# A helical minibinder against a YlbF/YmcA protein

The target was the control of competence regulator ComK, YlbF/YmcA, from Eubacteriales, or possibly one domain of it: MNKTDRLALDIREWIIAQPAYQNYLHSHQEVMKHKELVQMEQELKMLQQQIIELKKEPEADVDETVRLYKEKKAIFENHPLVVNYLADQAELNALFQYIVANIEANLKE

The starting design was a 65-residue minibinder: SKEIIEFLEKILEEYKKEKKMVEKLIAEGSEDEEEIFKAYLASFQPYILNQIIDVKGLPLKEALQ

A model of the two together, with the target as the first chain:
């Protein structure tokens, strides 16, 4: 095994050990224990994808789908477990940007 | 070794393609649409991170021992 392969596996182990990753896993698991929260998240994702697909068509009207998304999002985000989950997601995404930037820099060399 | 690099390149290509699509939609959209597209990207980034962590097809057990 060369040094590049060992370094890639060390990066994986390092990511798994990060508090931002572990906190996200935990808060996401807490949300997943509540089937109503899981269902709301699935509906929001479906609405997001519908809007994305509609925007590919120049004359599509997304107003009703956007209105429904905002209504459901407001309900979903008021739940305390979801507040924690979304905060942890933001911290994880900051870590993710750092990781991607470092991986890209090494792959381009 | 080559398989790890190729796996990472594939995953990063998927991310960059999705990010570029989202950025285009944000630039063309209203403020309400922008919020929706940002939320989509925010949920997609953990998915990509988990794929980076899951090094399928690699001799991980041998490498870590």
């Amino acid at each position: 095994m060369n040094k590049t392969d060992r370094l890639a596996l060390d990066i994986r182990e390092w990511i798994i050990a990060q508090p931002a990753y572990q906190n996200y896993l935990h808060s996401h698991q807490e949300v997943m224990k509540h089937k109503e929260l899981v269902q709301m998240e699935q509906e929001l994702k479906m609405l997001q994808q519908q809007i994305i697909e509609l925007k590919k068509e120049p004359e599509a009207d997304v107003d009703e789908t956007v209105r429904l998304y905002k209504e459901k999002k407001a309900i979903f985000e008021n739940h305390p477990l979801v507040v924690n989950y979304l905060a942890d997601q933001a911290e994880l995404n900051a870590l993710f940007q750092y990781i991607v930037a470092n991986i890209e820099a090494n792959l381009k060399e | 070794s080559k398989e790890i690099i190729e796996f990472l390149e594939k995953i990063l290509e998927e991310y960059k393609k999705e990010k570029k699509m989202v950025e285009k939609l944000i630039a063309e959209g209203s403020e309400d649409e922008e919020e929706i597209f940002k939320a989509y990207l925010a949920s997609f980034q953990p998915y990509i991170l988990n794929q980076i962590i899951d090094v399928k097809g690699l001799p991980l057990k041998e490498a870590l021992q």

The site ran along the target's helices, mixing hydrophobic residues such as I15, I52, L92 and F96 with charged ones such as R12, K55 and K73. The binder met it with two helices. Every structure and outcome here was computed, and none was confirmed by experiment.

## The middle of the binder's second helix

The first candidate, L49→N + I53→W, was predicted to leave the binder far less able to bind. Binder L49 had rested against target I15, Y21, L92 and F96, and binder I53 against target R12, I15, I16 and Y21. No reliable complex emerged, perhaps because a polar amide and a bulky ring fitted this largely greasy surface poorly.

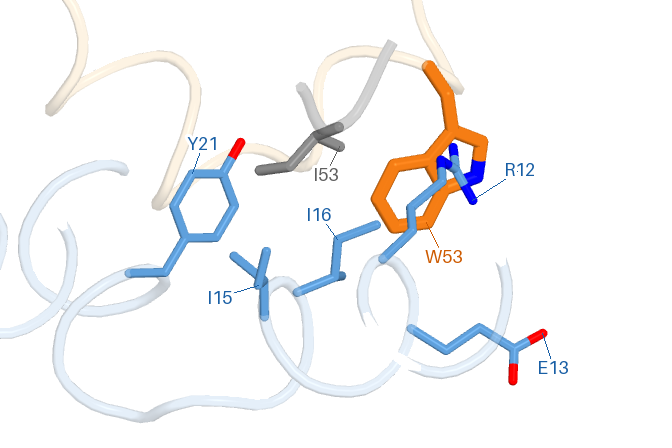
I53→W on the earlier pose near target R12, I15, I16 and Y21, with the old side chain gray, the new one orange and target residues blue. Only one of the repeated predictions is pictured each time, with dashes for its possible hydrogen bonds; the text follows the consensus of the predictions, so the two can differ.

With K16→N + N50→W in place, the binder appeared in the model to underperform the starting design. Binder N16 hydrogen-bonded to target E104, which the lysine had leaned on, but offered it no positive charge. Binder W50 merely grazed target Y21, losing the asparagine's hydrogen bond. Either change could have been costly.

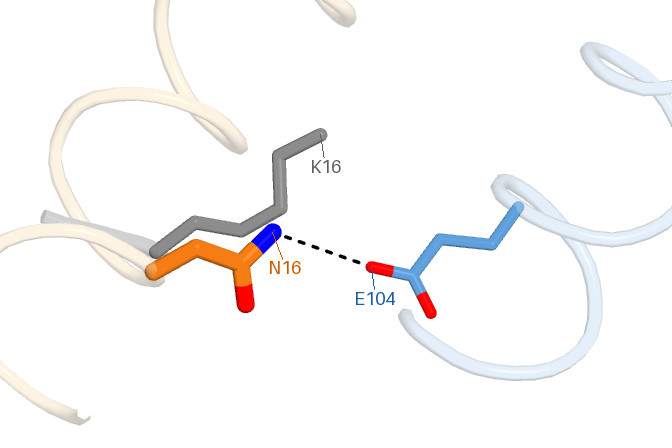
K16→N beside target E104.

Bearing A42→M + L49→Y + L60→M, the binder was predicted to bind much less strongly. Binder A42 had hydrogen-bonded through its backbone to target N93, and binder L60 had touched target L9. All three replacements were longer, so crowding was plausible, but there was no trustworthy pose to inspect.

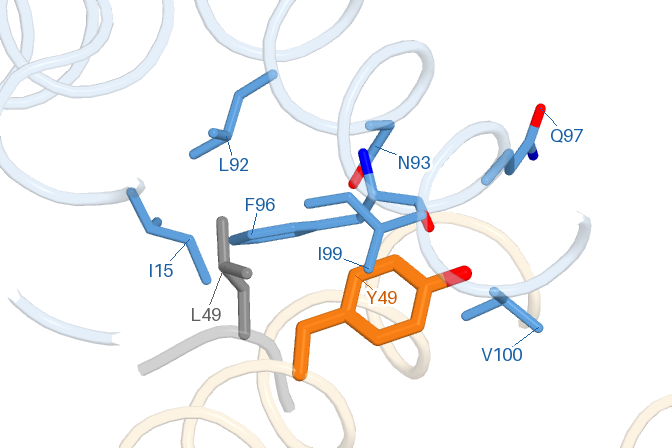
L49→Y among target I15, L92, F96 and V100.

The S43→Y + P46→V pair enhanced predicted affinity. Binder S43 had scarcely reached target Q89, whereas the tyrosine lay against target E41, K45 and Q48 and hydrogen-bonded to E41. A ring with a polar tip suits such long polar side chains. Binder V46 kept the proline's contact with target Y24, though less with L92 and N93, and may have made the helix more regular. Both mutations were carried forward.

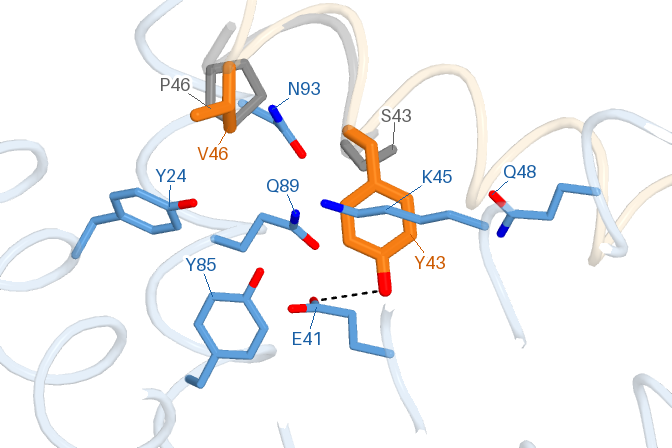
P46→V and S43→Y with target Y24, E41, K45, Q48 and N93.

When L25→I + A42→I + L49→V was applied, computed binding went down sharply. Binder L25 had covered target I52 and K55, while binder L49 now also reached target I99. The mutations were all hydrophobic, yet no dependable pose remained. Shape may have mattered, since each new side chain branches close to the backbone, which helices tolerate less well.

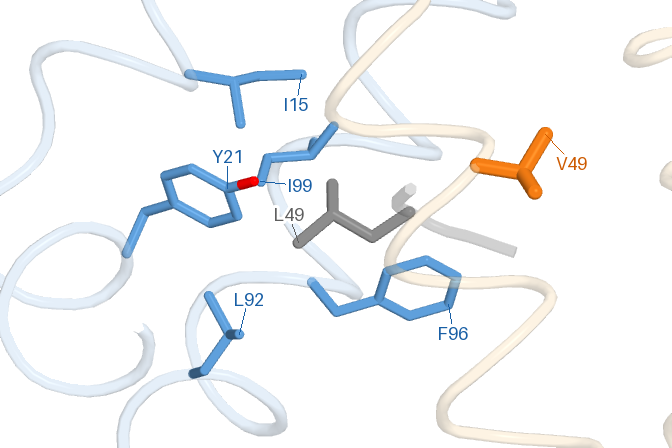
L49→V on the earlier pose, with target I15, Y21, L92, F96 and I99.

## The polar edges and the binder's first helix

The S1→R + Y43→D + I52→M candidate was predicted to be less able to bind than the best design so far. Binder R1 made a backbone hydrogen bond to target D5, and binder M52 preserved the contact with target I103. Binder D43 hydrogen-bonded to target Q89 but gave up the tyrosine's contacts around E41, the likeliest source of the loss.

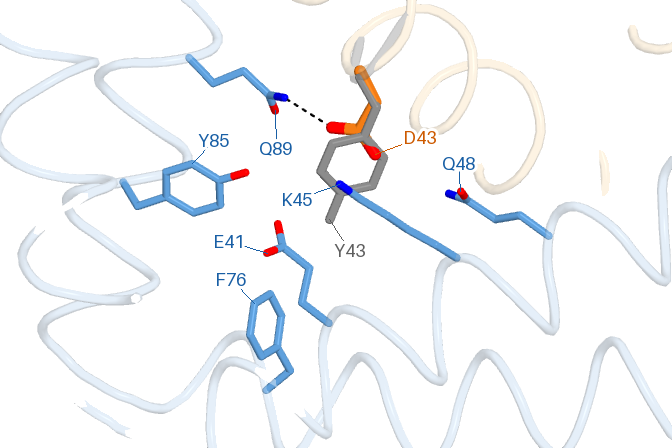
Y43→D near target E41, K45, Q48 and Q89.

With S1→R + E33→Y, the modelled binder fell far short of the best design so far. Binder S1 had only brushed the target, but binder E33 had formed a salt bridge with target K55, which tyrosine cannot do. That made position 33 the stronger suspect, although the complex was too uncertain to tell.

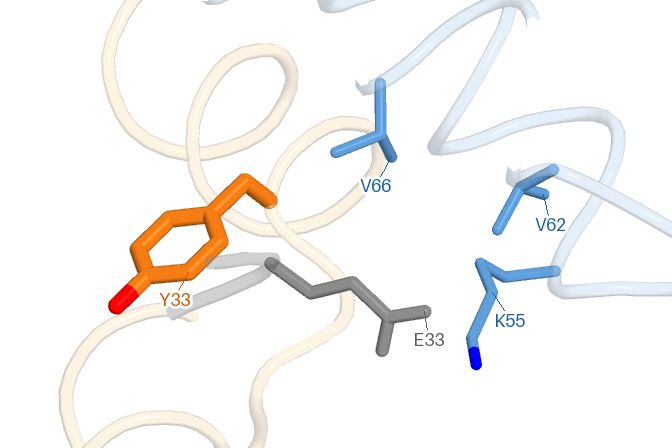
E33→Y on the earlier pose, near target K55, V62 and V66.

Carrying S1→A + I5→P + L8→F, the binder was expected to bind far more weakly. Binder I5 had touched target T4 and L107, with binder L8 just reaching L107. No convincing pose was found. Proline could have disrupted the first helix, and phenylalanine may have needed more room.

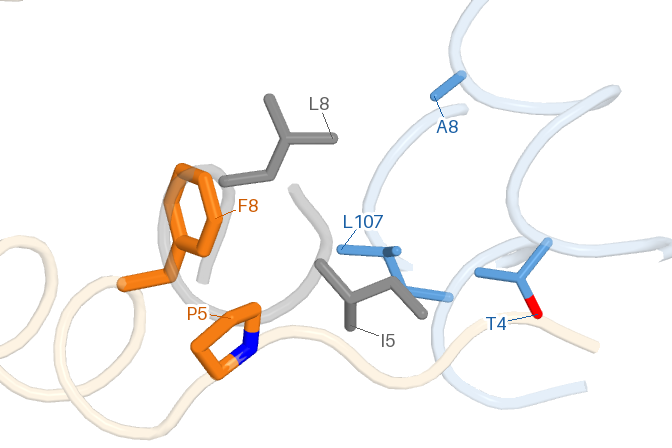
L8→F and I5→P on the earlier pose, with target T4, A8 and L107.

The E33→K + E35→A + A42→D mutations greatly reduced predicted affinity. The binder shifted, losing the salt bridges from its E33 and E35 to target K55 and K73, and the backbone bond from its A42 to target N93. None of the new residues held a steady contact. Stripping negative charge from a patch facing lysines probably contributed.

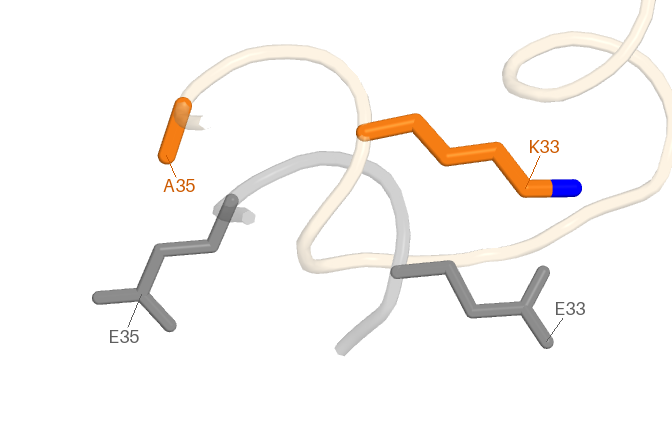
E33→K and E35→A, with the old binder laid onto the new pose and no target residue close enough to draw.

When F37→Q + Q45→E was applied, computed binding stayed about flat. Binder Q37 kept the phenylalanine's contact with target I52 but not I51. Binder E45 stayed against target F96 and N93 and added a hydrogen bond to Q97. A loss and a gain may have cancelled, and neither mutation was kept.

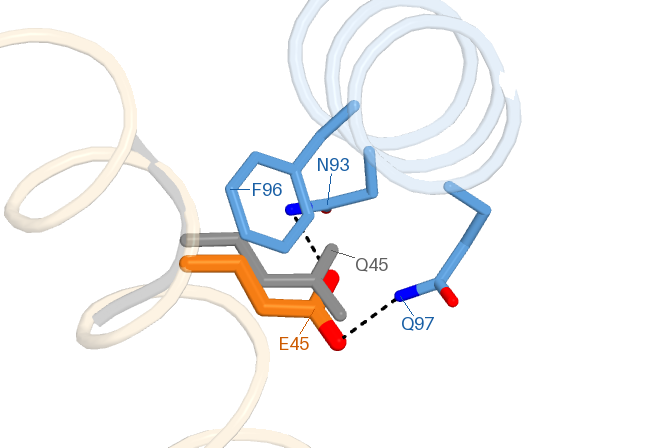
Q45→E with target N93, F96 and Q97.

## The binder's C-terminal end and the flanking positions

The E35→A + L49→R + L64→Y candidate was predicted to be far less able to bind, and yielded no credible pose. Binder L64 had made no lasting contact. The other mutations removed the partner of target K73 and put a charge where binder L49 had met hydrophobic residues, either of which seemed a likelier cause.

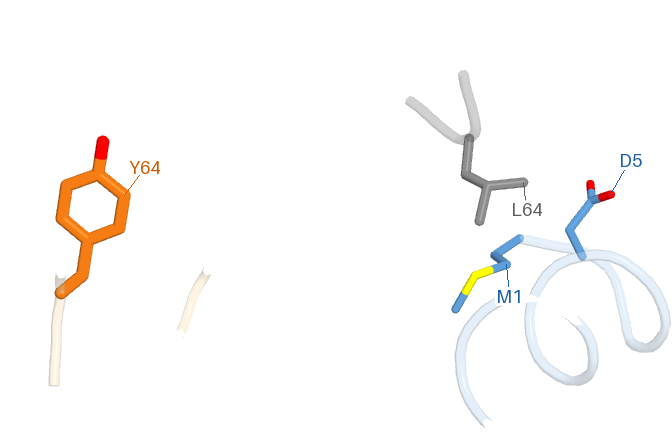
L64→Y on the earlier pose, near target M1 and D5.

With I11→V + K56→F + G57→A, the binder was predicted to outbind the best design so far. None of the original residues had touched the target steadily, and binder V11 still did not. Binder F56, however, settled among target A8, I11, R12, I15 and I103, a mostly nonpolar hollow suited to a phenyl ring. Binder A57 only skimmed target L9 and R12, but may have firmed up the helix.

Elsewhere, binder P59 gained target D5 and L9, and binder L8 gained target I103, while binder L49 left target I15 and binder I53 lost its backbone bond to target R12. The ring looked like the main contributor, though it was not tested alone. All three mutations were carried forward.

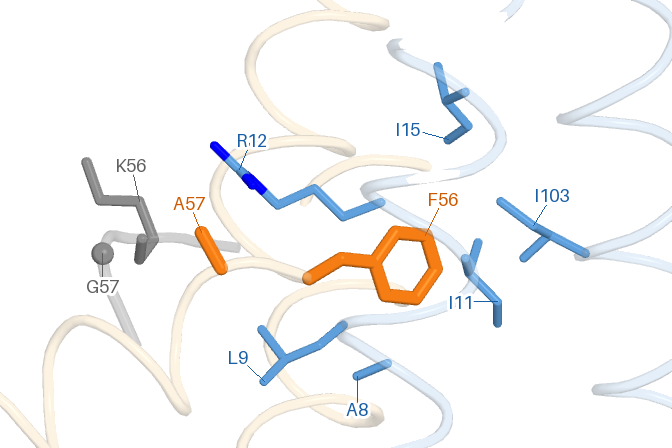
K56→F and G57→A with target A8, L9, I11, R12, I15 and I103, the old binder laid onto the new pose.

Bearing S1→T + P59→R, the binder bound less strongly in the prediction. Binder T1 gained a hydrogen bond to target N2, and binder R59 a salt bridge to target D5. But the proline's packing on target D5 and L9 disappeared, and binder F56 slipped off target I15. The new polar bonds apparently did not make up for this.

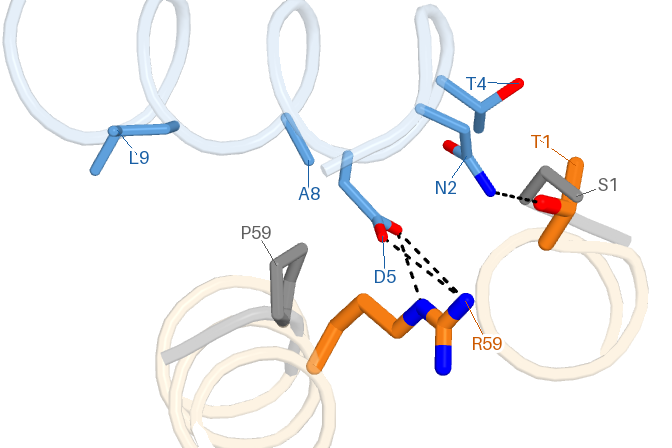
P59→R and S1→T with target N2, T4, D5 and L9.

The Y15→F + Y43→L pair steeply reduced predicted affinity and left the pose unresolved. Binder Y15 had lain on target F96 and hydrogen-bonded to Q97, much as binder Y43 had bonded to target E41. Both replacements lacked the hydroxyl, suggesting that hydrophobic bulk was not enough at one or both positions.

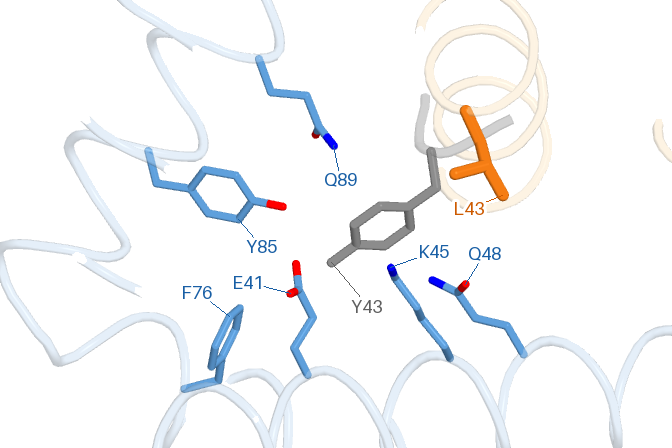
Y43→L on the earlier pose, near target E41, K45 and Q48.

When Y43→S + F56→K restored two starting residues, computed binding went down. Binder S43 hardly reached target K45 and Q89, binder K56 found no steady partner, and binder P59 came off target D5 and L9. This supported the value of the two rings, without separating their contributions.

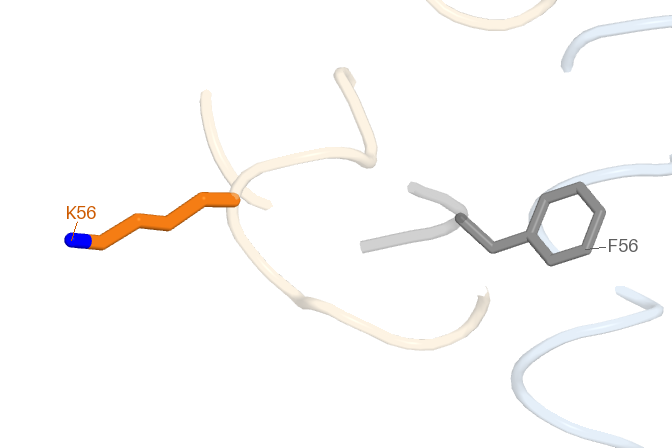
F56→K, with the old binder laid onto the new pose and no target residue close enough to draw.

The I4→T + L49→Y candidate was predicted to leave the binder much less able to bind. Binder I4 had been only a marginal contact, which the threonine lost. Binder Y49 kept target F96 but traded Y21 and L92 for V100, and binder I52 lost target I103. The tyrosine seemed not to fit where leucine had.

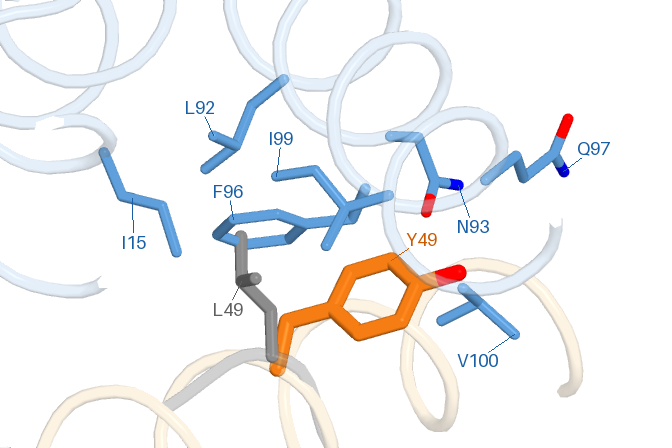
L49→Y with target L92, F96, I99 and V100.

With Y43→E + I53→E + F56→W, the modelled binder badly underperformed the best design so far. Binder E43 lost the tyrosine's hold around target E41. Binder E53 formed a salt bridge with target R12 and touched I16, but left I15 and Y21. Binder W56 retained only target A8 and R12, perhaps being too large for the hollow.

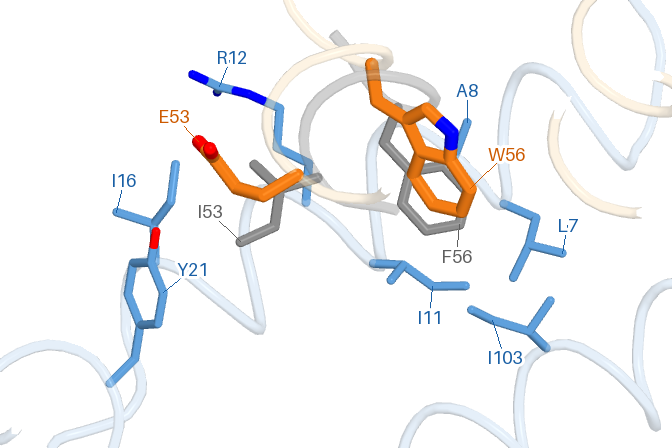
F56→W and I53→E with target A8, I11, R12, I16, Y21 and I103.

Carrying E9→D + Y40→Q, the binder was predicted to bind with about unchanged strength. The shorter binder D9 loosened its contact with target L107. Binder Q40 stayed on target I52, as the tyrosine had, and added a hydrogen bond to Q49. These positions seemed tolerant, and the mutations were not kept.

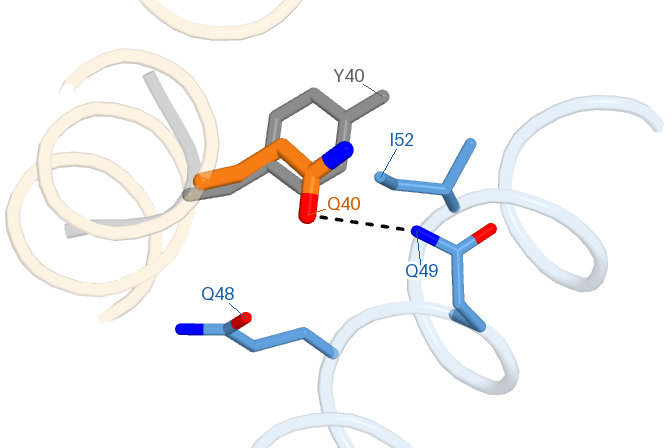
Y40→Q with target Q48, Q49 and I52.

## The whole interface

The best design overall carried I11→V + S43→Y + P46→V + K56→F + G57→A. It had a confidently modelled interface and was predicted to bind better than the start.

Its sequence was: SKEIIEFLEKVLEEYKKEKKMVEKLIAEGSEDEEEIFKAYLAYFQVYILNQIIDVFALPLKEALQ

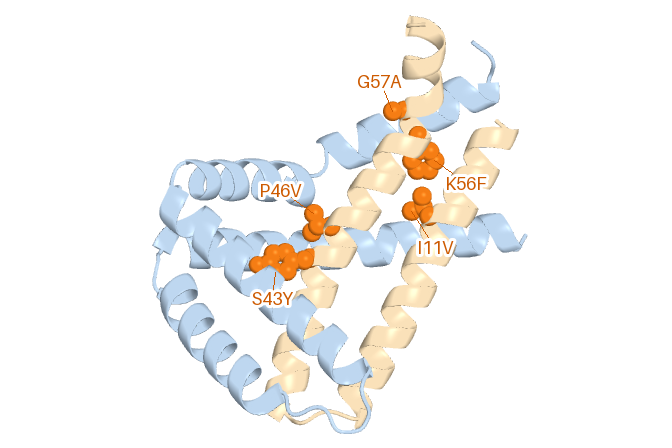
The final complex, with the target pale blue, the binder pale orange and side chains that differ from the start as orange spheres.

Because mutations always came in groups, the lessons for single positions remained inferences. The predictions favored a hydrophobic core along the binder's second helix: leucine at 49 against target Y21, L92 and F96, isoleucine at 53 against target R12, I15 and Y21, and phenylalanine at 56 between target I11, I15 and I103. Every candidate that replaced binder L49 fared far worse, whether the substitute was smaller, larger or polar.

Around that core, the models favored tyrosines at binder 43 and 15, whose hydroxyls reached target E41 and Q97, and acidic residues at binder 33 and 35, facing target K55 and K73. Binder I36 against target I51, V66 and Y69 was never varied, while binder positions 9, 37, 40 and 45 accepted the polar replacements tried.

The predictions argued against proline in the first helix, charged or oversized side chains in the core, and trading well-fitted packing for a new hydrogen bond or salt bridge.